Student: The target is the sensory rhodopsin transducer from Chloroflexota: MSPDGAAVWFIPDAYLARPAGDDPVYKNHEAICILNTTDADADIRLDLYFADREPVEDVRITVSAKRCVHVRMDDPAQIGGCVIPFDTPYGVRVRSSVPIIVQYSRMYATTHNISLMTTMAHAVD

The starting minibinder is: NEDYSEEEILKLIKEAIEKKDVERLAELVKYAQKDPKYSKKIKRKIVNALSEFFYKNPEYFSYYYKYQ

In silico complex, binder last:
């Protein structure tokens, strides 16, 4: 049977915007959404690539069997203690021990506007 | 054994940032993030300060994570 998803995914346009203020309702968000439909835990490694600095690789996350999680890139506790630089374009390679499905999203919120962008990551067979 | 108030830990972190003392900065951040006495608000301020540090100082980003 063909697997659901793929083991390697790419997100070439990630960006963590600096917070605009302390508004608890309208906060900027950045998330990598991971769907694990398999019977095994997904051991995931995130590799972060930048235009102007050396990459940081092997950021570890686990997504339990039969779970869908939204991994917040602005919360170091969810990405192995990694703190993403503000206002810096980066790319993400997502490597998984089992086939997964990956979506990327970010939300820019101001007092006047909310903008949401979402896309499927690019899978490599 | 060090027991820093919220104001003291923020001051020490700012000083480490000013000096670009990455080893000290990593030690302070690790300490502050693990200690349950620090509020979520203070822990967020520390994370934001570090995100700003990496924005301004790209050469220290991968180097910092050698001390994690």
């Amino acid at each position: 049977m063909s697997p659901d998803g793929a083991a390697v995914w790419f997100i070439p346009d990630a960006y963590l915007a600096r917070p605009a203020g302390d508004d608890p309702v309208y906060k900027n968000h950045e998330a990598i959404c991971i769907l694990n439909t398999t019977d095994a835990d997904a051991d995931i490694r995130l590799d972060l690539y930048f235009a102007d600095r050396e990459p940081v690789e092997d950021v570890r996350i686990t997504v339990s069997a039969k779970r869908c999680v939204h991994v917040r890139m602005d919360d170091p506790a969810q990405i192995g203690g990694c703190v993403i630089p503000f206002d810096t374009p980066y790319g993400v390679r997502v490597r998984s021990s089992v086939p997964i499905i990956v979506q990327y999203s970010r939300m820019y919120a101001t007092t006047h506007n909310i903008s949401l962008m979402t896309t499927m990551a690019h899978a490599v067979d | 054994n060090e027991d820093y108030s919220e104001e003291e830990i923020l001051k020490l972190i700012k000083e480490a940032i000013e000096k670009k003392d990455v080893e000290r900065l990593a030690e302070l951040v690790k300490y502050a993030q693990k200690d349950p006495k620090y509020s979520k608000k203070i822990k967020r301020k520390i994370v934001n300060a570090l995100s700003e540090f990496f924005y301004k100082n790209p050469e220290y980003f991968s180097y910092y994570y050698k001390y994690q």

Tutor: All structures and effects here are computed predictions, not measurements.

Student: How does V47Q+S51L+Y55I affect the bound state?

Tutor: It is predicted to be greatly destabilised. Originally, binder V47 rests on target P76 and V83, while S51 hydrogen-bonds to the target backbone at I84 and F86, and Y55 lies against F86 and D87. The variant has no reliable pose, so the culprit is unclear.

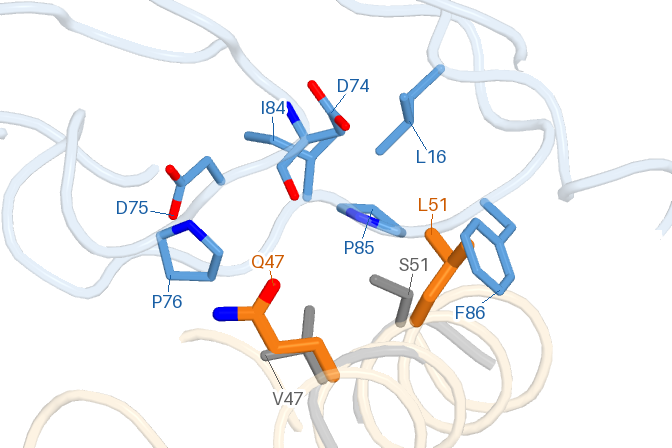
S51L and V47Q overlaid on the earlier pose near target P76, I84 and F86, with old side chains gray, new ones orange and target residues blue. Only one of the repeated predictions is pictured each time, with dashes for its possible hydrogen bonds; some don't hold up in repeat predictions, and the text doesn't count them.

Student: Does N48L+E52Q+F61G reduce affinity?

Tutor: Yes, predicted affinity falls sharply, and the pose becomes uncertain. Binder N48 touches target F86, E52 forms a salt bridge with R18, and F61 nestles among F50, R53, V56 and P85. Glutamine removes the charge and glycine the ring, and either could be costly.

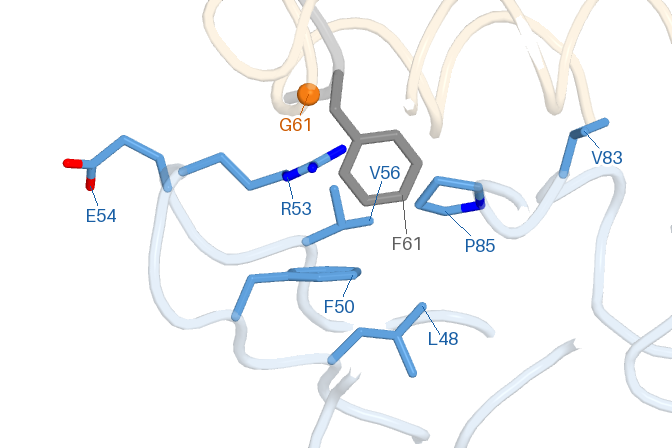
F61G overlaid on the earlier pose near target F50, R53, V56 and P85.

Student: After V47T+Y64F, is binding more or less avid?

Tutor: More avid, the prediction suggests, so this becomes the template. Threonine, shaped like valine, still touches target P76 and V83, and position 64 makes no lasting contact either way. Binder Q33 gains a hydrogen bond to target G81's backbone, but the mutated residues' own contacts don't explain the improvement.

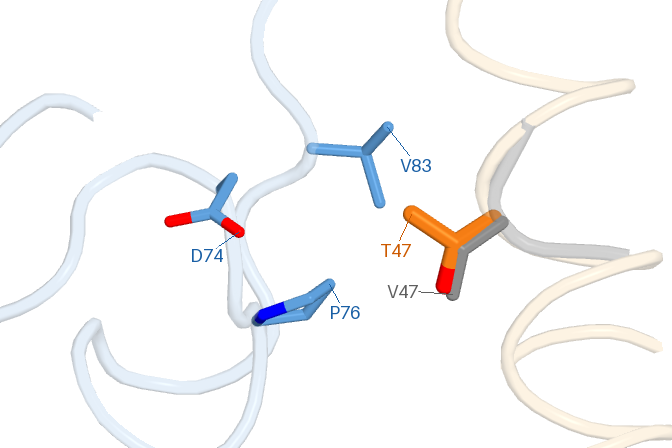
V47T beside target P76 and V83.

Student: What does S51Q+F54L do to the bound state?

Tutor: It is strongly destabilised in the model, with no dependable pose. In the template, binder F54 touches target P85 and bonds to R53 through its backbone. S51 sits close against the target's main chain, where the longer glutamine may fit poorly.

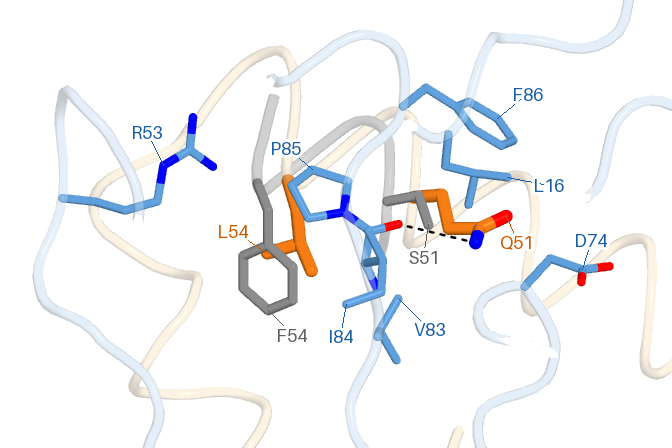
S51Q and F54L near target R53, I84, P85 and F86.

Student: Does Y31D+Q33W+F54L lower affinity?

Tutor: No, predicted affinity rises greatly, making this the template. Binder Q33 reaches only target G81, whereas tryptophan gives up that hydrogen bond and spreads over P76, A77, G81 and V83. L54 keeps the backbone bond to R53 and trades P85 for V83, while position 31 has no stable contact before or after. Binder K34 also gains target A77. Covering that nonpolar patch plausibly drives the gain, though no variant isolates it. Leucine's presence here also casts suspicion on S51Q in the previous variant.

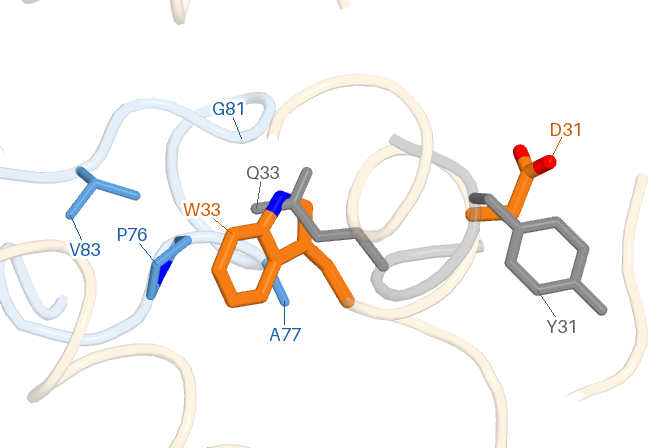
Q33W and Y31D, with target P76, A77, G81 and V83.

Student: Is binding more or less avid with F64M+Q68F?

Tutor: Much less avid, as modelled. Binder F64 now rests on target V83, and methionine keeps that contact. Q68, however, hydrogen-bonds to target G81's backbone, which phenylalanine's side chain cannot do; it only grazes G81. That lost bond may contribute.

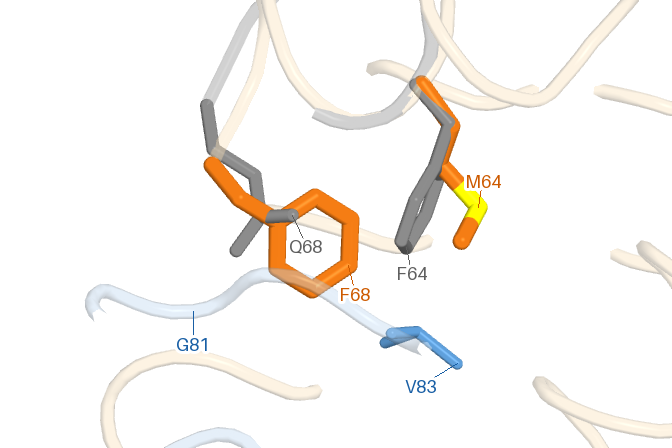
F64M and Q68F near target G81 and V83.

Student: How does the bound state respond to W33R+N48Y+S51Q?

Tutor: A large destabilisation is predicted. Binder Y48 adds target P19 and P24 to its F86 contact, but R33 merely brushes G81, leaving tryptophan's patch. Q51 keeps the bond to I84 and loses the backbone pairing with F86. The added contacts apparently cannot offset the losses.

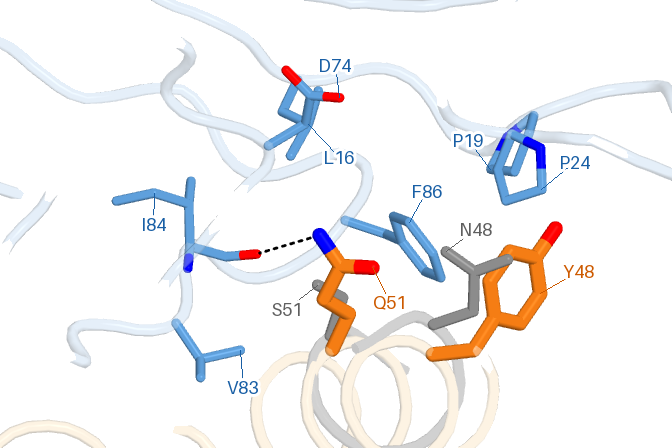
S51Q and N48Y near target P19, P24, I84 and F86.

Student: Does L50M+F61A+Y65W cost affinity?

Tutor: Yes, a great deal, by prediction. Binder M50 touches target V83 as leucine does. W65 keeps V56 and V59, exchanges G81 and C82 for D58 and G80, and bonds to E57's backbone. A61, though, hardly reaches R53 and V56, and loses F50, C82 and P85. Vacating that largely hydrophobic site is the likeliest cost.

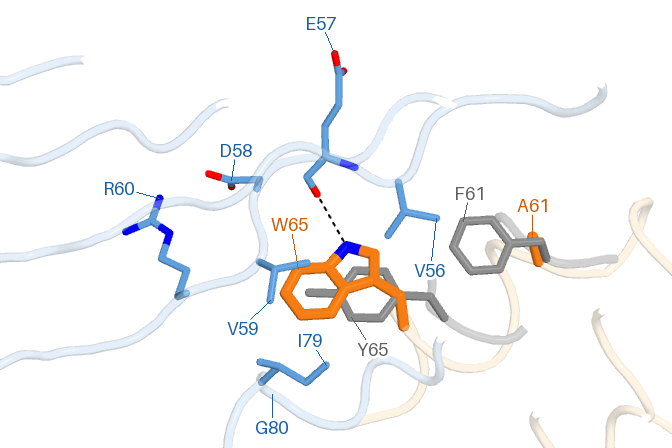
Y65W and F61A near target V56, E57, D58, V59 and G80.

Student: After W33Y+E52K, is binding tighter or looser?

Tutor: Far looser, it is predicted, and the pose is unreliable. Tyrosine offers a smaller ring to the target's P76 patch, and lysine puts a positive charge where binder E52 pairs with target R18. Repulsion is plausible, but the two effects cannot be separated.

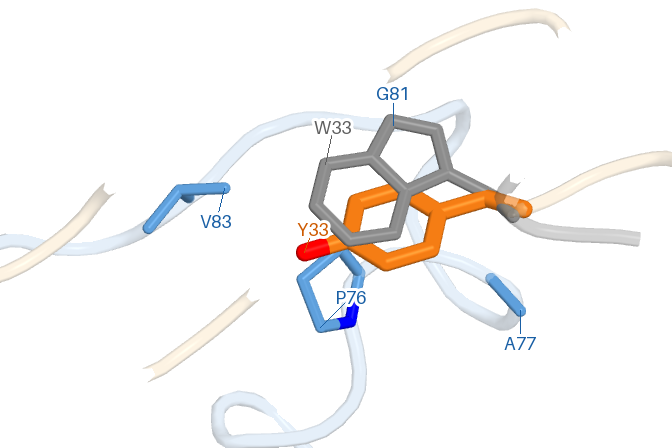
W33Y near target P76, A77, G81 and V83.

Student: What is the impact of R44K+P58A on the bound state?

Tutor: It is heavily destabilised in the prediction. Binder R44, although near the like-charged target R72, forms both a salt bridge and a backbone hydrogen bond with D74. Lysine keeps only the bridge, perhaps because it lacks arginine's forked tip. A58 touches target R53 as proline does, but nearby binder S62 loses its bond to target P55's backbone.

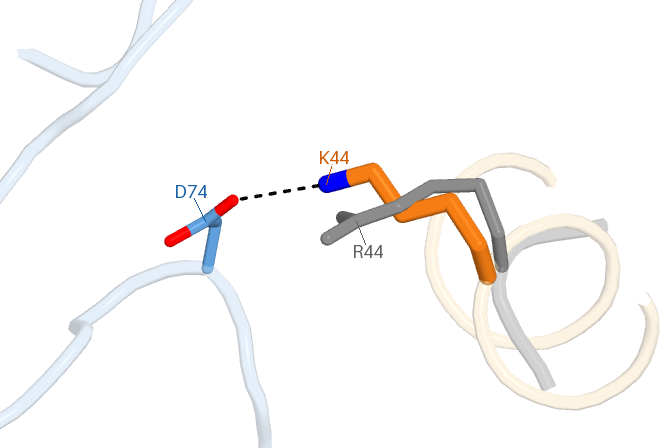
R44K beside target D74.

Student: Does W33N+T47Y weaken affinity?

Tutor: Yes, computed affinity drops steeply. Binder Y47 touches target P76, as threonine does, so its bulk adds no new partner. The small, polar N33 holds no lasting contact, and neighbouring K34 leaves target A77. Uncovering the nonpolar patch probably hurts.

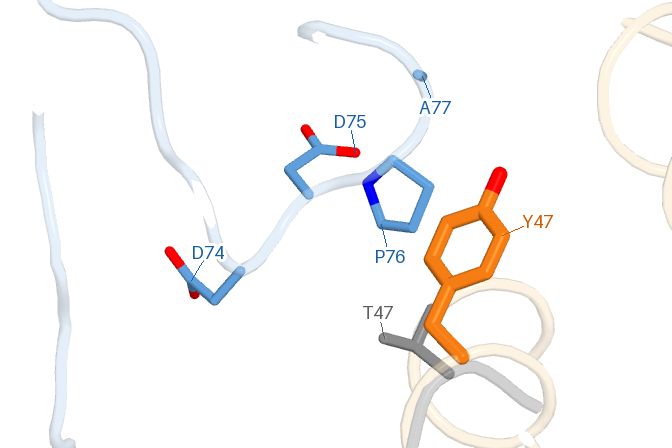
T47Y near target D74, P76 and A77.

Student: Does the binder hold on more or less avidly with W33R+L50P?

Tutor: Far less avidly, the model suggests, with no trustworthy pose. Arginine puts a charge in place of the ring covering target P76 and V83. Binder L50 also rests on V83, from within the third helix, which proline could distort.

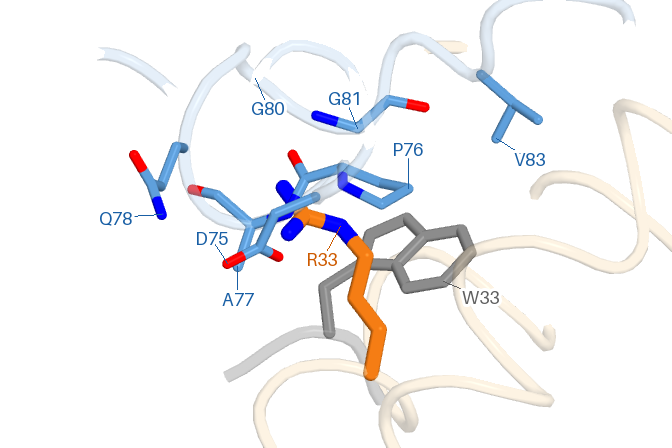
W33R overlaid on the earlier pose near target P76, A77, G81 and V83.

Student: How would you characterise the bound state with N48Y+S51Q+Y65Q?

Tutor: Greatly destabilised, as predicted structures go. Binder Y48 adds target P19, while Q51 keeps the F86 pairing but loses the I84 bond. Q65 gains a bond to V83's backbone yet gives up tyrosine's contacts with V59 and G81. Even the unchanged binder W33 slips off G81 and V83, suggesting a shifted fit.

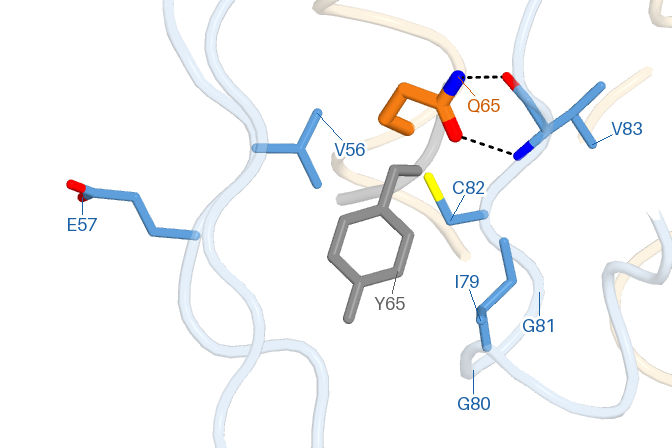
Y65Q near target V56, G81, C82 and V83.

Student: Does R44H+E52Y reduce affinity?

Tutor: Yes, the expected loss is large. Binder H44 leaves target D74 and touches K27 instead. Y52 lies against target R18 and F86 but has no negative charge to offer. Both salt bridges disappear, and packing apparently cannot replace them.

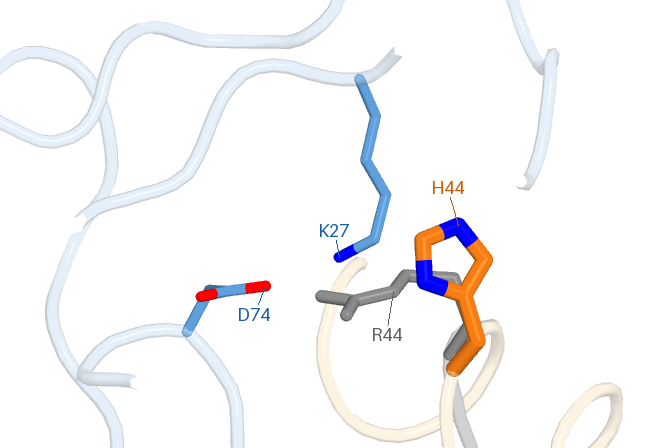
R44H near target K27 and D74.

Student: After W33I+Q68N, is binding more or less avid?

Tutor: Much less avid, according to the prediction. Binder I33 is hydrophobic but retains only target P76 from tryptophan's patch. N68, one carbon shorter than glutamine, loses the bond to G81's backbone. Both keep similar chemistry, so reach seems to matter.

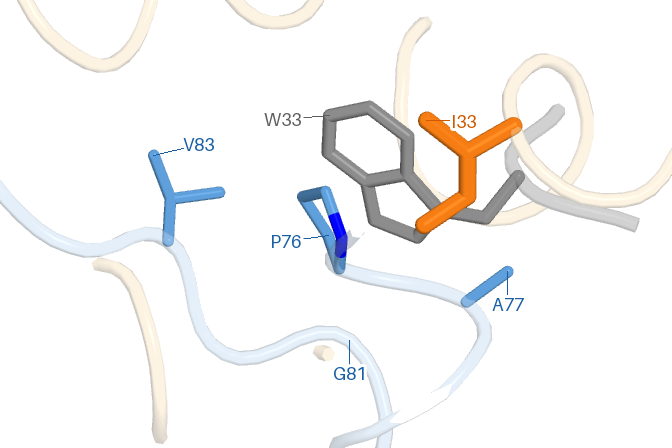
W33I near target P76, A77, G81 and V83.

Student: What happens to the bound state with S62D+F64A+Q68N?

Tutor: It is predicted to be severely destabilised. Binder S62 touches target E54 and bonds to P55's backbone; aspartate does neither, possibly repelled by E54. A64 loses target V83, and N68 only skims G80 and G81. The binder's C-terminal end thus loses much of its contact.

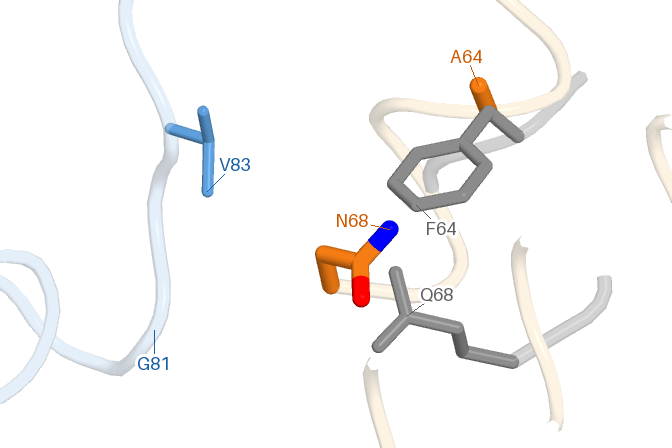
Q68N and F64A near target G81 and V83, with the old binder overlaid on the new pose.

Student: Which design comes out best overall?

Tutor: The template carrying Y31D+Q33W+V47T+F54L+Y64F, with a confident modelled interface and far better predicted binding than the start: NEDYSEEEILKLIKEAIEKKDVERLAELVKDAWKDPKYSKKIKRKITNALSEFLYKNPEYFSYFYKYQ

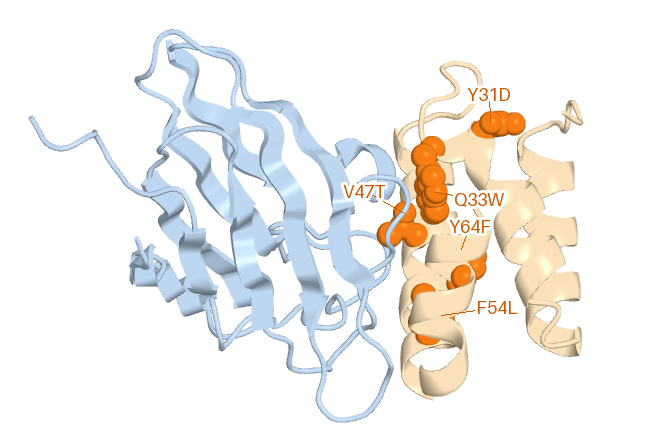
The final complex, with the target pale blue, the binder pale orange and side chains differing from the start as orange spheres.

Student: What does this target want from a binder?

Tutor: Every variant combines mutations, so single-position preferences are inferences. The predictions favor broad nonpolar coverage: tryptophan at binder position 33 over target P76, A77, G81 and V83, and phenylalanine at 61 among F50, V56, C82 and P85. Binder L50, L54 and F64 gather around target V83, with Y65 on V56 and V59.

They also favor well-placed polar groups: a small serine at 51 against the target's I84 and F86 backbone, serine at 62 for P55, and glutamine at 68 to reach G81. For charges, they favor arginine at 44 facing target D74 and glutamate at 52 facing R18.

They disfavor shrinking the side chains at 33 or 61, enlarging 51, removing either salt bridge, or putting proline at 50 in the helix.